# A minibinder against an IPExxxVDY family protein

The target is an IPExxxVDY family protein from a Flavobacteriales bacterium.

Target sequence: MAKLVLSLSENEFDFGLLAICSHIKDYRIGWEINRYLNLDLQRIDDLELKTPLGITSFSFFSCFNEDTNVSVYLLANRSEGGLLIPEKKQVDFFLIIKEADESYHNEVLLELKKTPNILAAYAINPSELKSKNNLLF

Starting binder: MSEEARIANRILWRLMNPVLGGEITTEDEVYRYLIENGQEEIAEKFKRTIGKEYDSIEDFIYAEMKRVQKQ

Predicted structure:
Amino acid sequence: MAKLVLSLSENEFDFGLLAICSHIKDYRIGWEINRYLNLDLQRIDDLELKTPLGITSFSFFSCFNEDTNVSVYLLANRSEGGLLIPEKKQVDFFLIIKEADESYHNEVLLELKKTPNILAAYAINPSELKSKNNLLF
Amino acid sequence: MSEEARIANRILWRLMNPVLGGEITTEDEVYRYLIENGQEEIAEKFKRTIGKEYDSIEDFIYAEMKRVQKQ
Repeated sequence: MAKLVLSLSENEFDFGLLAICSHIKDYRIGWEINRYLNLDLQRIDDLELKTPLGITSFSFFSCFNEDTNVSVYLLANRSEGGLLIPEKKQVDFFLIIKEADESYHNEVLLELKKTPNILAAYAINPSELKSKNNLLF
Repeated sequence: MSEEARIANRILWRLMNPVLGGEITTEDEVYRYLIENGQEEIAEKFKRTIGKEYDSIEDFIYAEMKRVQKQ
């Protein structure tokens, strides 16, 4: 009799993580990404982070591709109460890709680099971040 | 956010897309869109504030999304 193998927490950080540096507002960068990457990012509840100074929130967008089961998230790194990932001070937004392989992550990265108003984009290994637990949602 | 706030936030984002793309350009179009999607209070606020507190439709929608997010 086969048993369902439970997923262990060690694979929690196998998602794609792309840094984005841009000077434009969150809704505008979301619109640019939708247009140039042919995505349907929609605004969802802000991601909340508890700090010693209180709760702060970060702009959060998501979309889901029913054909591939891939999820893409756009997440601000900046809030009025500080940074989501403090060790990446120059990053303005993260694009997070779940349920896809490294080939797809690289393909998206190349398209981000061609997107208007994106000054820089690069891949990050999420497991190497000190603040990586802030990206678990 | 409350469920009512989530619904409003989703409608505002869906309105922002055609506004940014130039498919919705007039105050009457924005008002109708909000009314047709059940956002009467936001639509009336838009009428009161556009051209006074807010110089552009984009700025109104963004400010309203931020306000609704806090509910």

All structures and binding effects described here come from computation, and none has been measured.

## E58Q

The starting binder is the first template, the best design so far against which each mutant is judged. Its Glu58, in helix 4, hydrogen-bonds to and packs against target Tyr27 and forms a salt bridge with target Arg28. The E58Q change is predicted to hurt binding badly, and the mutant cannot be placed reliably on the target. Glutamine keeps glutamate's shape but lacks its charge, so the attraction to Arg28 probably matters.

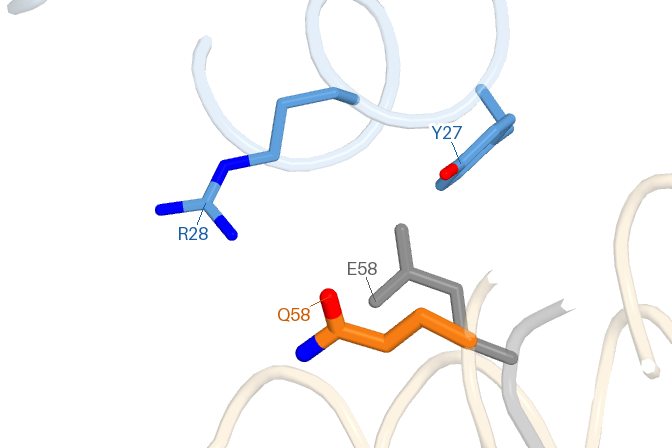
E58Q beside target Tyr27 and Arg28, with the old side chain in gray, the new one in orange and target residues in blue. Each close-up shows one of several predicted models, with close polar atoms joined by dashes; the description keeps to bonds found in a majority of the models.

## L20F/M65Q

Binder Leu20, in helix 1, rests against target Tyr27 and Trp31, while Met65 in helix 4 only grazes target Arg43. With both swapped, the predicted hold on the target is far looser, and no dependable pose emerges. A rigid ring may fit poorly between the target's aromatics, though this pair cannot separate that from the more polar side chain at 65.

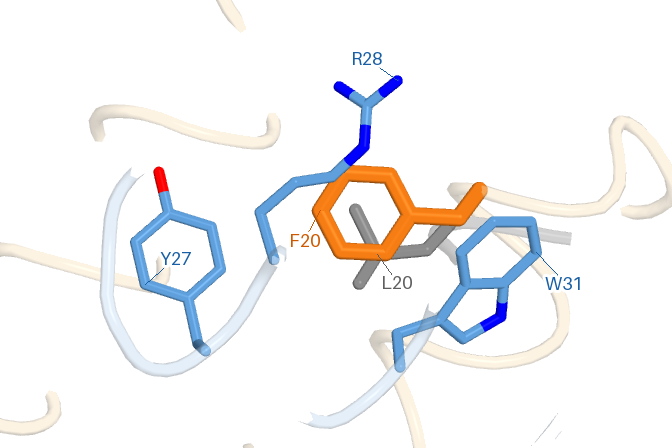
L20F with target Tyr27, Arg28 and Trp31.

## L20W

This mutant changes only Leu20, putting the largest aromatic side chain where leucine meets target Tyr27 and Trp31. Predicted binding deteriorates versus the template, and the binding geometry is uncertain. Tryptophan is also hydrophobic, which suggests that the site needs a particular shape as well as a nonpolar surface.

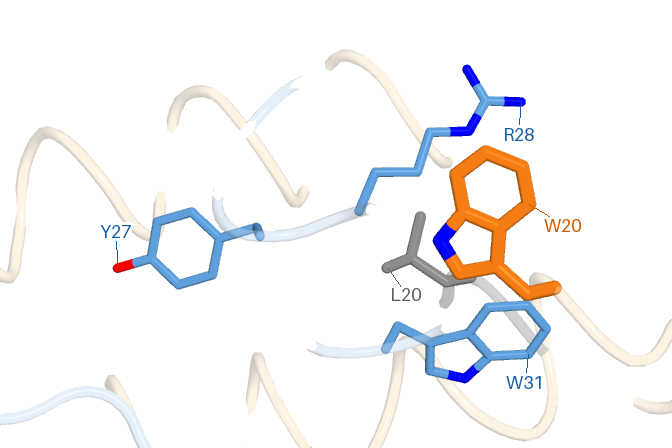
L20W with target Tyr27, Arg28 and Trp31.

## N9Q/G21P

Both swaps fall in binder helix 1, where Asn9 brushes target Arg43 and Ile44 and Gly21 lies just within reach of target Trp31. The pair is predicted to hurt binding severely and leaves no trustworthy pose. Proline could distort the helix next to Leu20, but the longer amide at 9 may share the blame.

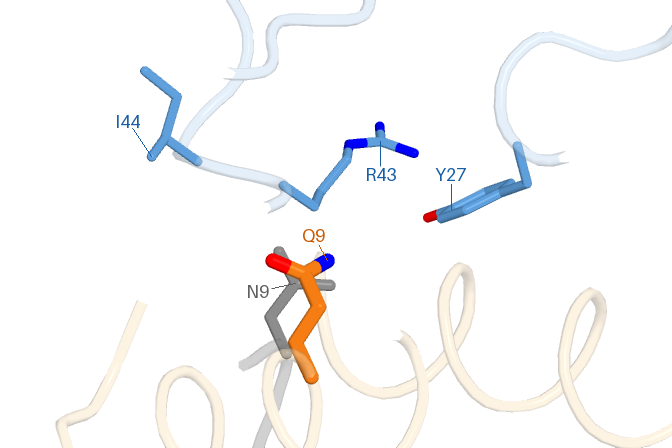
N9Q with target Tyr27, Arg43 and Ile44.

## R10H/M16A

In binder helix 1, Arg10 has no lasting contact with the target, whereas Met16 lies against target Tyr27. The mutant's computed hold is much looser, and its placement is unresolved. Alanine would remove much of the nonpolar cover on Tyr27, a plausible cause, although an effect of His10 cannot be excluded.

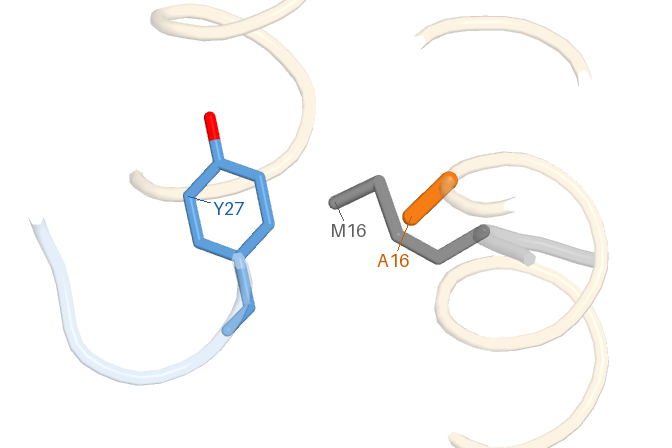
M16A with target Tyr27.

## L20N/Q69I

Asparagine replaces binder Leu20, the partner of target Tyr27 and Trp31. Isoleucine replaces Gln69 in helix 4, which lightly touches target Arg43, Ile44 and Asp46. Predicted binding falls far below the template's, with no reliable model of the complex. Either swap could be a mismatch, since one puts an amide against aromatic rings and the other puts a hydrocarbon near charged loop residues.

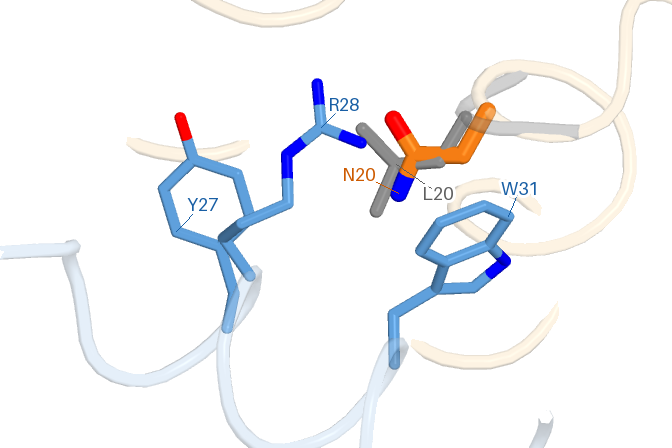
L20N overlaid on the template's pose, with target Tyr27, Arg28 and Trp31.

## I7E/N17Q

Ile7 in binder helix 1 makes no regular target contact, and Asn17, further along the helix, packs against target Trp31. The I7E/N17Q change is predicted to help binding greatly, and this mutant becomes the template.

Gln17 keeps the packing and adds a hydrogen bond with Trp31 that involves the backbone, while Glu7 stays off the target. Glutamine's extra reach and greater helix preference may suit this position. Glu7 could also contribute indirectly, so neither swap earns the credit alone.

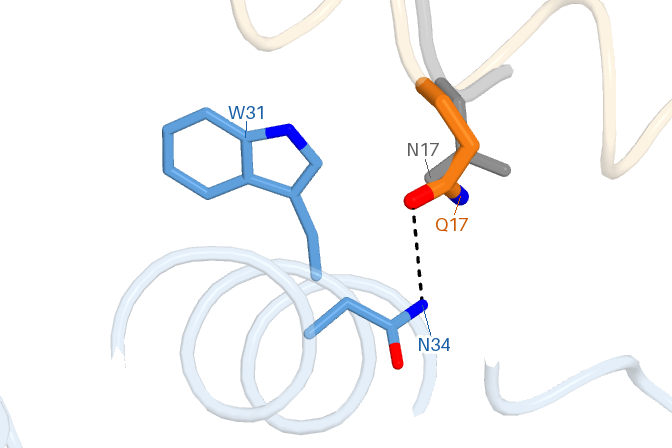
N17Q with target Trp31 and Asn34.

## R6Q/L20G

Binder Arg6, in helix 1, forms a salt bridge with Asp45 in a target loop, and Leu20 covers target Tyr27 and Trp31. The predicted hold after these swaps is far looser, and the mutant finds no convincing pose. Removing a charge at one end of the helix and a whole side chain at the other probably weakens both attachments.

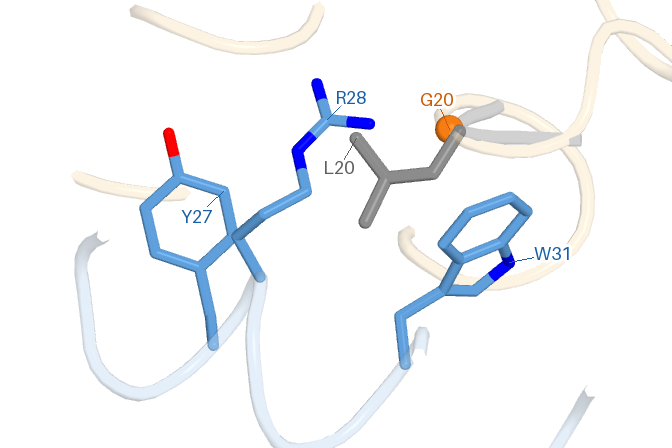
L20G overlaid on the template's pose, with target Tyr27, Arg28 and Trp31.

## R6L

Here binder Arg6, the salt-bridge partner of target Asp45, is swapped alone. Predicted binding deteriorates sharply against the template. Leu6 makes only glancing contact with Asp45. Leucine suits a helix but offers a carboxylate neither charge nor hydrogen bonds, so losing the salt bridge is the likely cause.

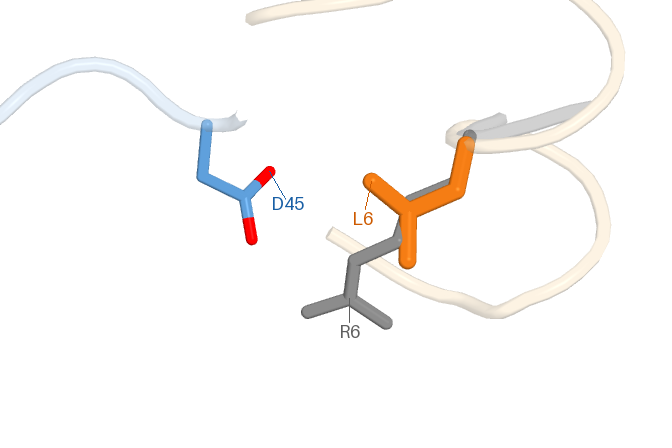
R6L with target Asp45.

## R6L/L20I

The same swap of binder Arg6, opposite target Asp45, is combined with an isomer of Leu20, opposite target Tyr27 and Trp31. The pair is predicted to hurt binding heavily, and no pose can be trusted. Isoleucine branches nearer the backbone and may pack differently, but R6L is already very costly alone, so this mutant says little about Ile20.

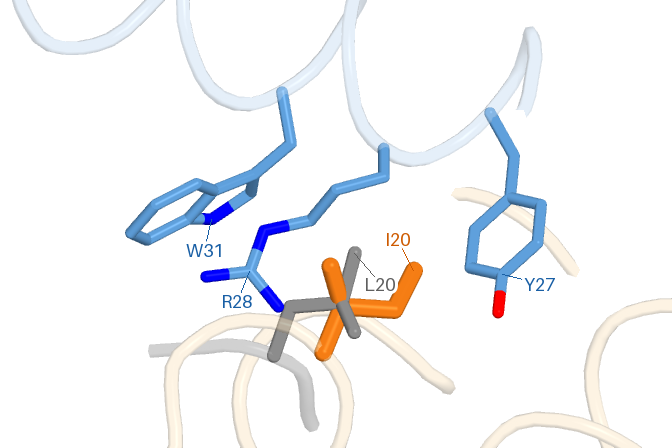
L20I with target Tyr27, Arg28 and Trp31.

## S2T/V30T

Neither Ser2, in the binder's opening loop, nor Val30, in helix 2, keeps contact with the target. With threonine at both, the predicted hold is tighter, and the mutant takes over as the template.

Neither threonine engages the target. Elsewhere, binder Asn9 now packs against target Arg43, and binder Gln69 hydrogen-bonds to the backbone of target Asp46. A small shift in how the binder sits may be responsible, but the contacts do not show which swap would cause it.

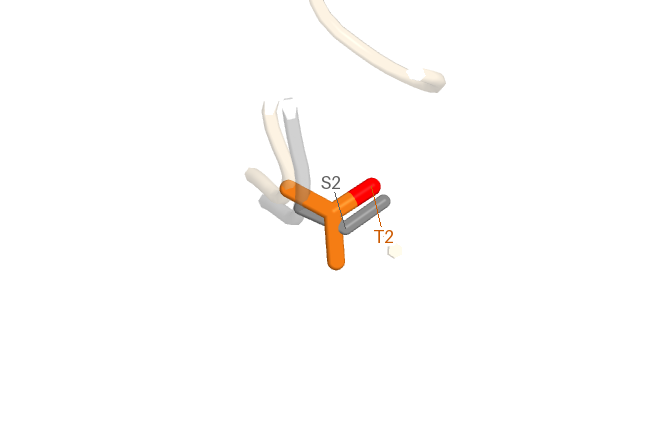
S2T, with no target residue near enough to draw.

## K45R

Binder Lys45 sits in helix 3 with no persistent target contact, and arginine preserves its charge. Predicted binding deteriorates relative to the template. Arg45 also stays clear of the target, but binder Asn9 loses its packing on target Arg43. That contact arrived with the previous gain and may matter, though how this swap disturbs it is unexplained.

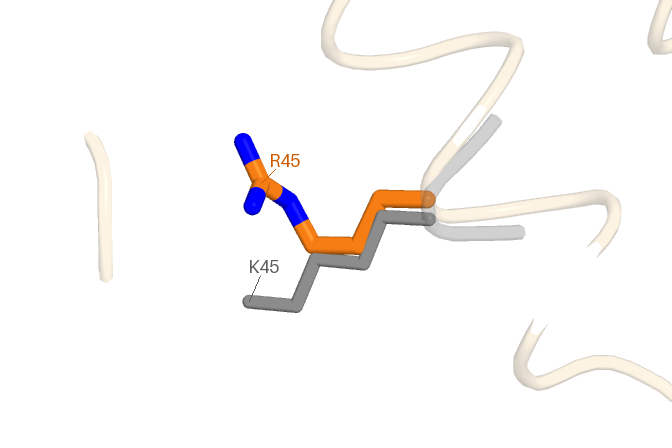
K45R, with no target residue within drawing range.

## P18K

Pro18 lies in binder helix 1, between Gln17 and Leu20, and has no stable target contact of its own. The P18K change is predicted to help binding and is carried into the template.

Lys18 does not engage the target either. Binder Trp13 gains packing against target Trp31, while Gln17 loses its backbone hydrogen bond with that residue, so that bond appears dispensable. Proline lacks the backbone NH used in helical hydrogen bonding, and replacing it may let the helix settle better against the target.

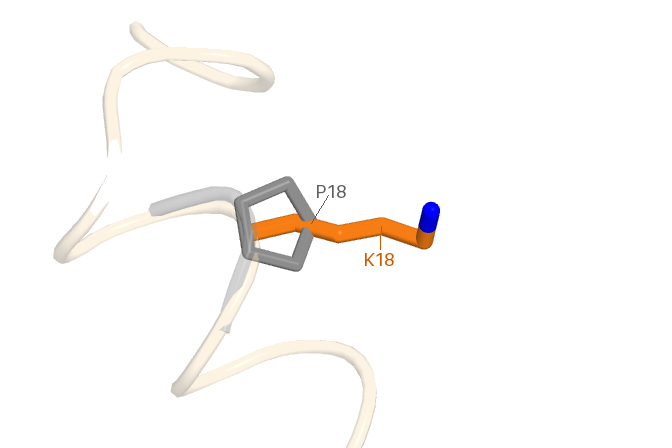
P18K, with no target residue close enough to show.

## L20F

In the current template, binder Leu20 packs against target Tyr27, Arg28 and Trp31. With phenylalanine as the only swap, the modelled hold is far looser.

Phe20 touches the same residues, but the salt bridge between binder Glu58 and target Arg28 disappears. The ring may crowd Arg28 out of position, which would agree with the cost of E58Q. Bulk alone does not explain the size of the loss, since the larger tryptophan cost less on the starting template.

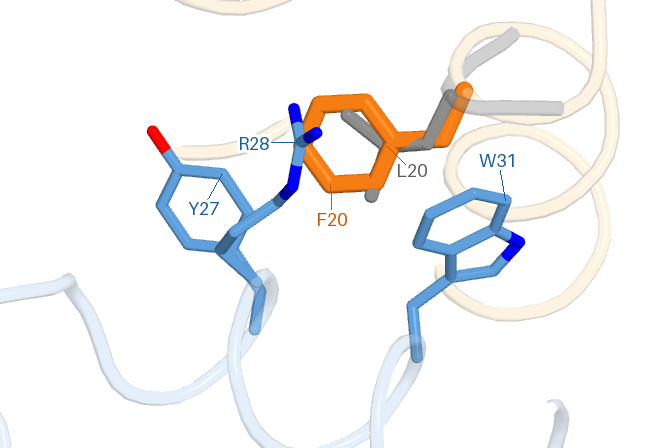
L20F with target Tyr27, Arg28 and Trp31.

## L20K/E58R

Binder Leu20 and Glu58 both contact target Tyr27 and Arg28, and both now become positively charged. Predicted binding drops steeply from the template, and the pose is undetermined. The swaps remove leucine's packing and the salt bridge together, and the new charges probably repel Arg28. Their separate shares are unknown.

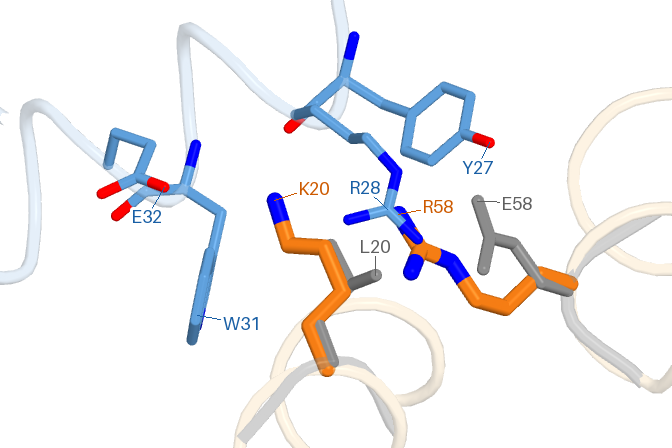
L20K/E58R overlaid on the template's pose, with target Tyr27, Arg28, Trp31 and Glu32.

## R6H/M16F

Rings replace two flexible binder side chains: Arg6, paired with target Asp45, and Met16, against target Tyr27. The change is predicted to hurt binding greatly.

His6 scarcely reaches Asp45, while Phe16 still packs on Tyr27. Binder Met1 loses its backbone hydrogen bond with Asp45, and binder Trp13 loses packing on target Trp31 and Arg43, although binder Gln69 gains a hydrogen bond to target Asp46. Short, mostly neutral histidine probably fails to replace arginine, as leucine did. Phe16 may also displace Trp13, but its effect is not isolated.

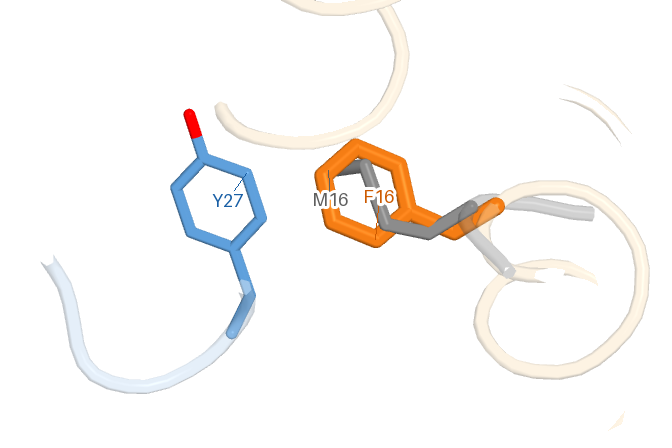
M16F with target Tyr27.

## Y62G

Tyr62 in binder helix 4 packs against target Lys25 and Tyr27, and glycine removes its side chain entirely. Predicted binding holds about steady, and the template is retained.

Gly62 keeps only a faint contact with Tyr27. Binder Met65 trades target Arg43 for Tyr27, and binder Trp13 trades target Trp31 for Leu41. This repacking may compensate for the missing ring, suggesting that Tyr62 matters less than its contacts imply.

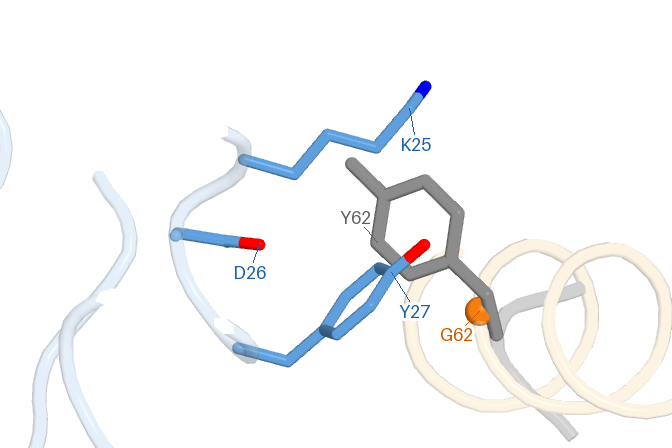
Y62G with target Lys25, Asp26 and Tyr27.

## The final design

The best design carries S2T/I7E/N17Q/P18K/V30T. It is predicted to bind far better than the starting binder, and its interface is modelled with confidence.

Final binder: MTEEAREANRILWRLMQKVLGGEITTEDETYRYLIENGQEEIAEKFKRTIGKEYDSIEDFIYAEMKRVQKQ

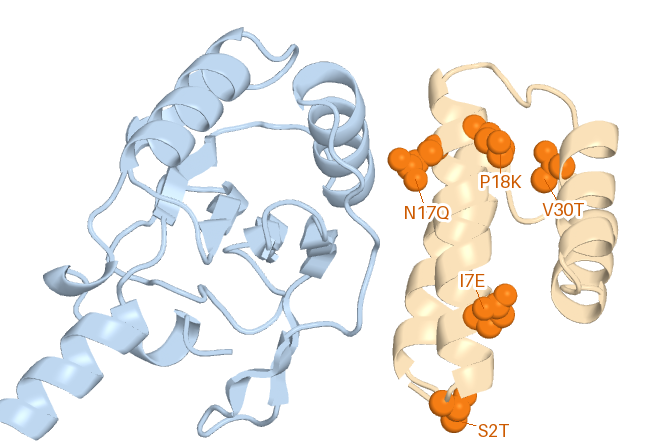
The final complex, with the target in pale blue, the binder in pale orange and the side chains that differ from the start as orange spheres.

## What this target wants

The predictions favor nonpolar packing around target Tyr27 and Trp31, flanked by salt bridges. Binder Trp13 sits centrally, touching target Tyr27, Gly30, Trp31, Gln42, Arg43 and Phe61 and hydrogen-bonding to the backbone of Leu41. It was never swapped, so its importance is inferred from contacts. Leucine is favored at binder position 20, where both aromatic replacements lower predicted binding by themselves. Methionine remains the choice at 16, though its alternatives appear only in paired swaps.

The charges to keep are binder Arg6 against target Asp45 and binder Glu58 against target Arg28. The models disfavor neutralizing either one or crowding Arg28 with a ring.

Polar side chains suit the edges. Binder Gln17, introduced alongside Glu7, packs on target Trp31 and hydrogen-bonds to Asn34 in the final model. Binder Asn9 and Gln69 hydrogen-bond to the backbone of the target loop from Arg43 to Asp46, while position 62 tolerates losing its ring.

Binder positions off the interface also count. The predictions favor lysine over proline at 18, threonines together at 2 and 30, and lysine over arginine at 45.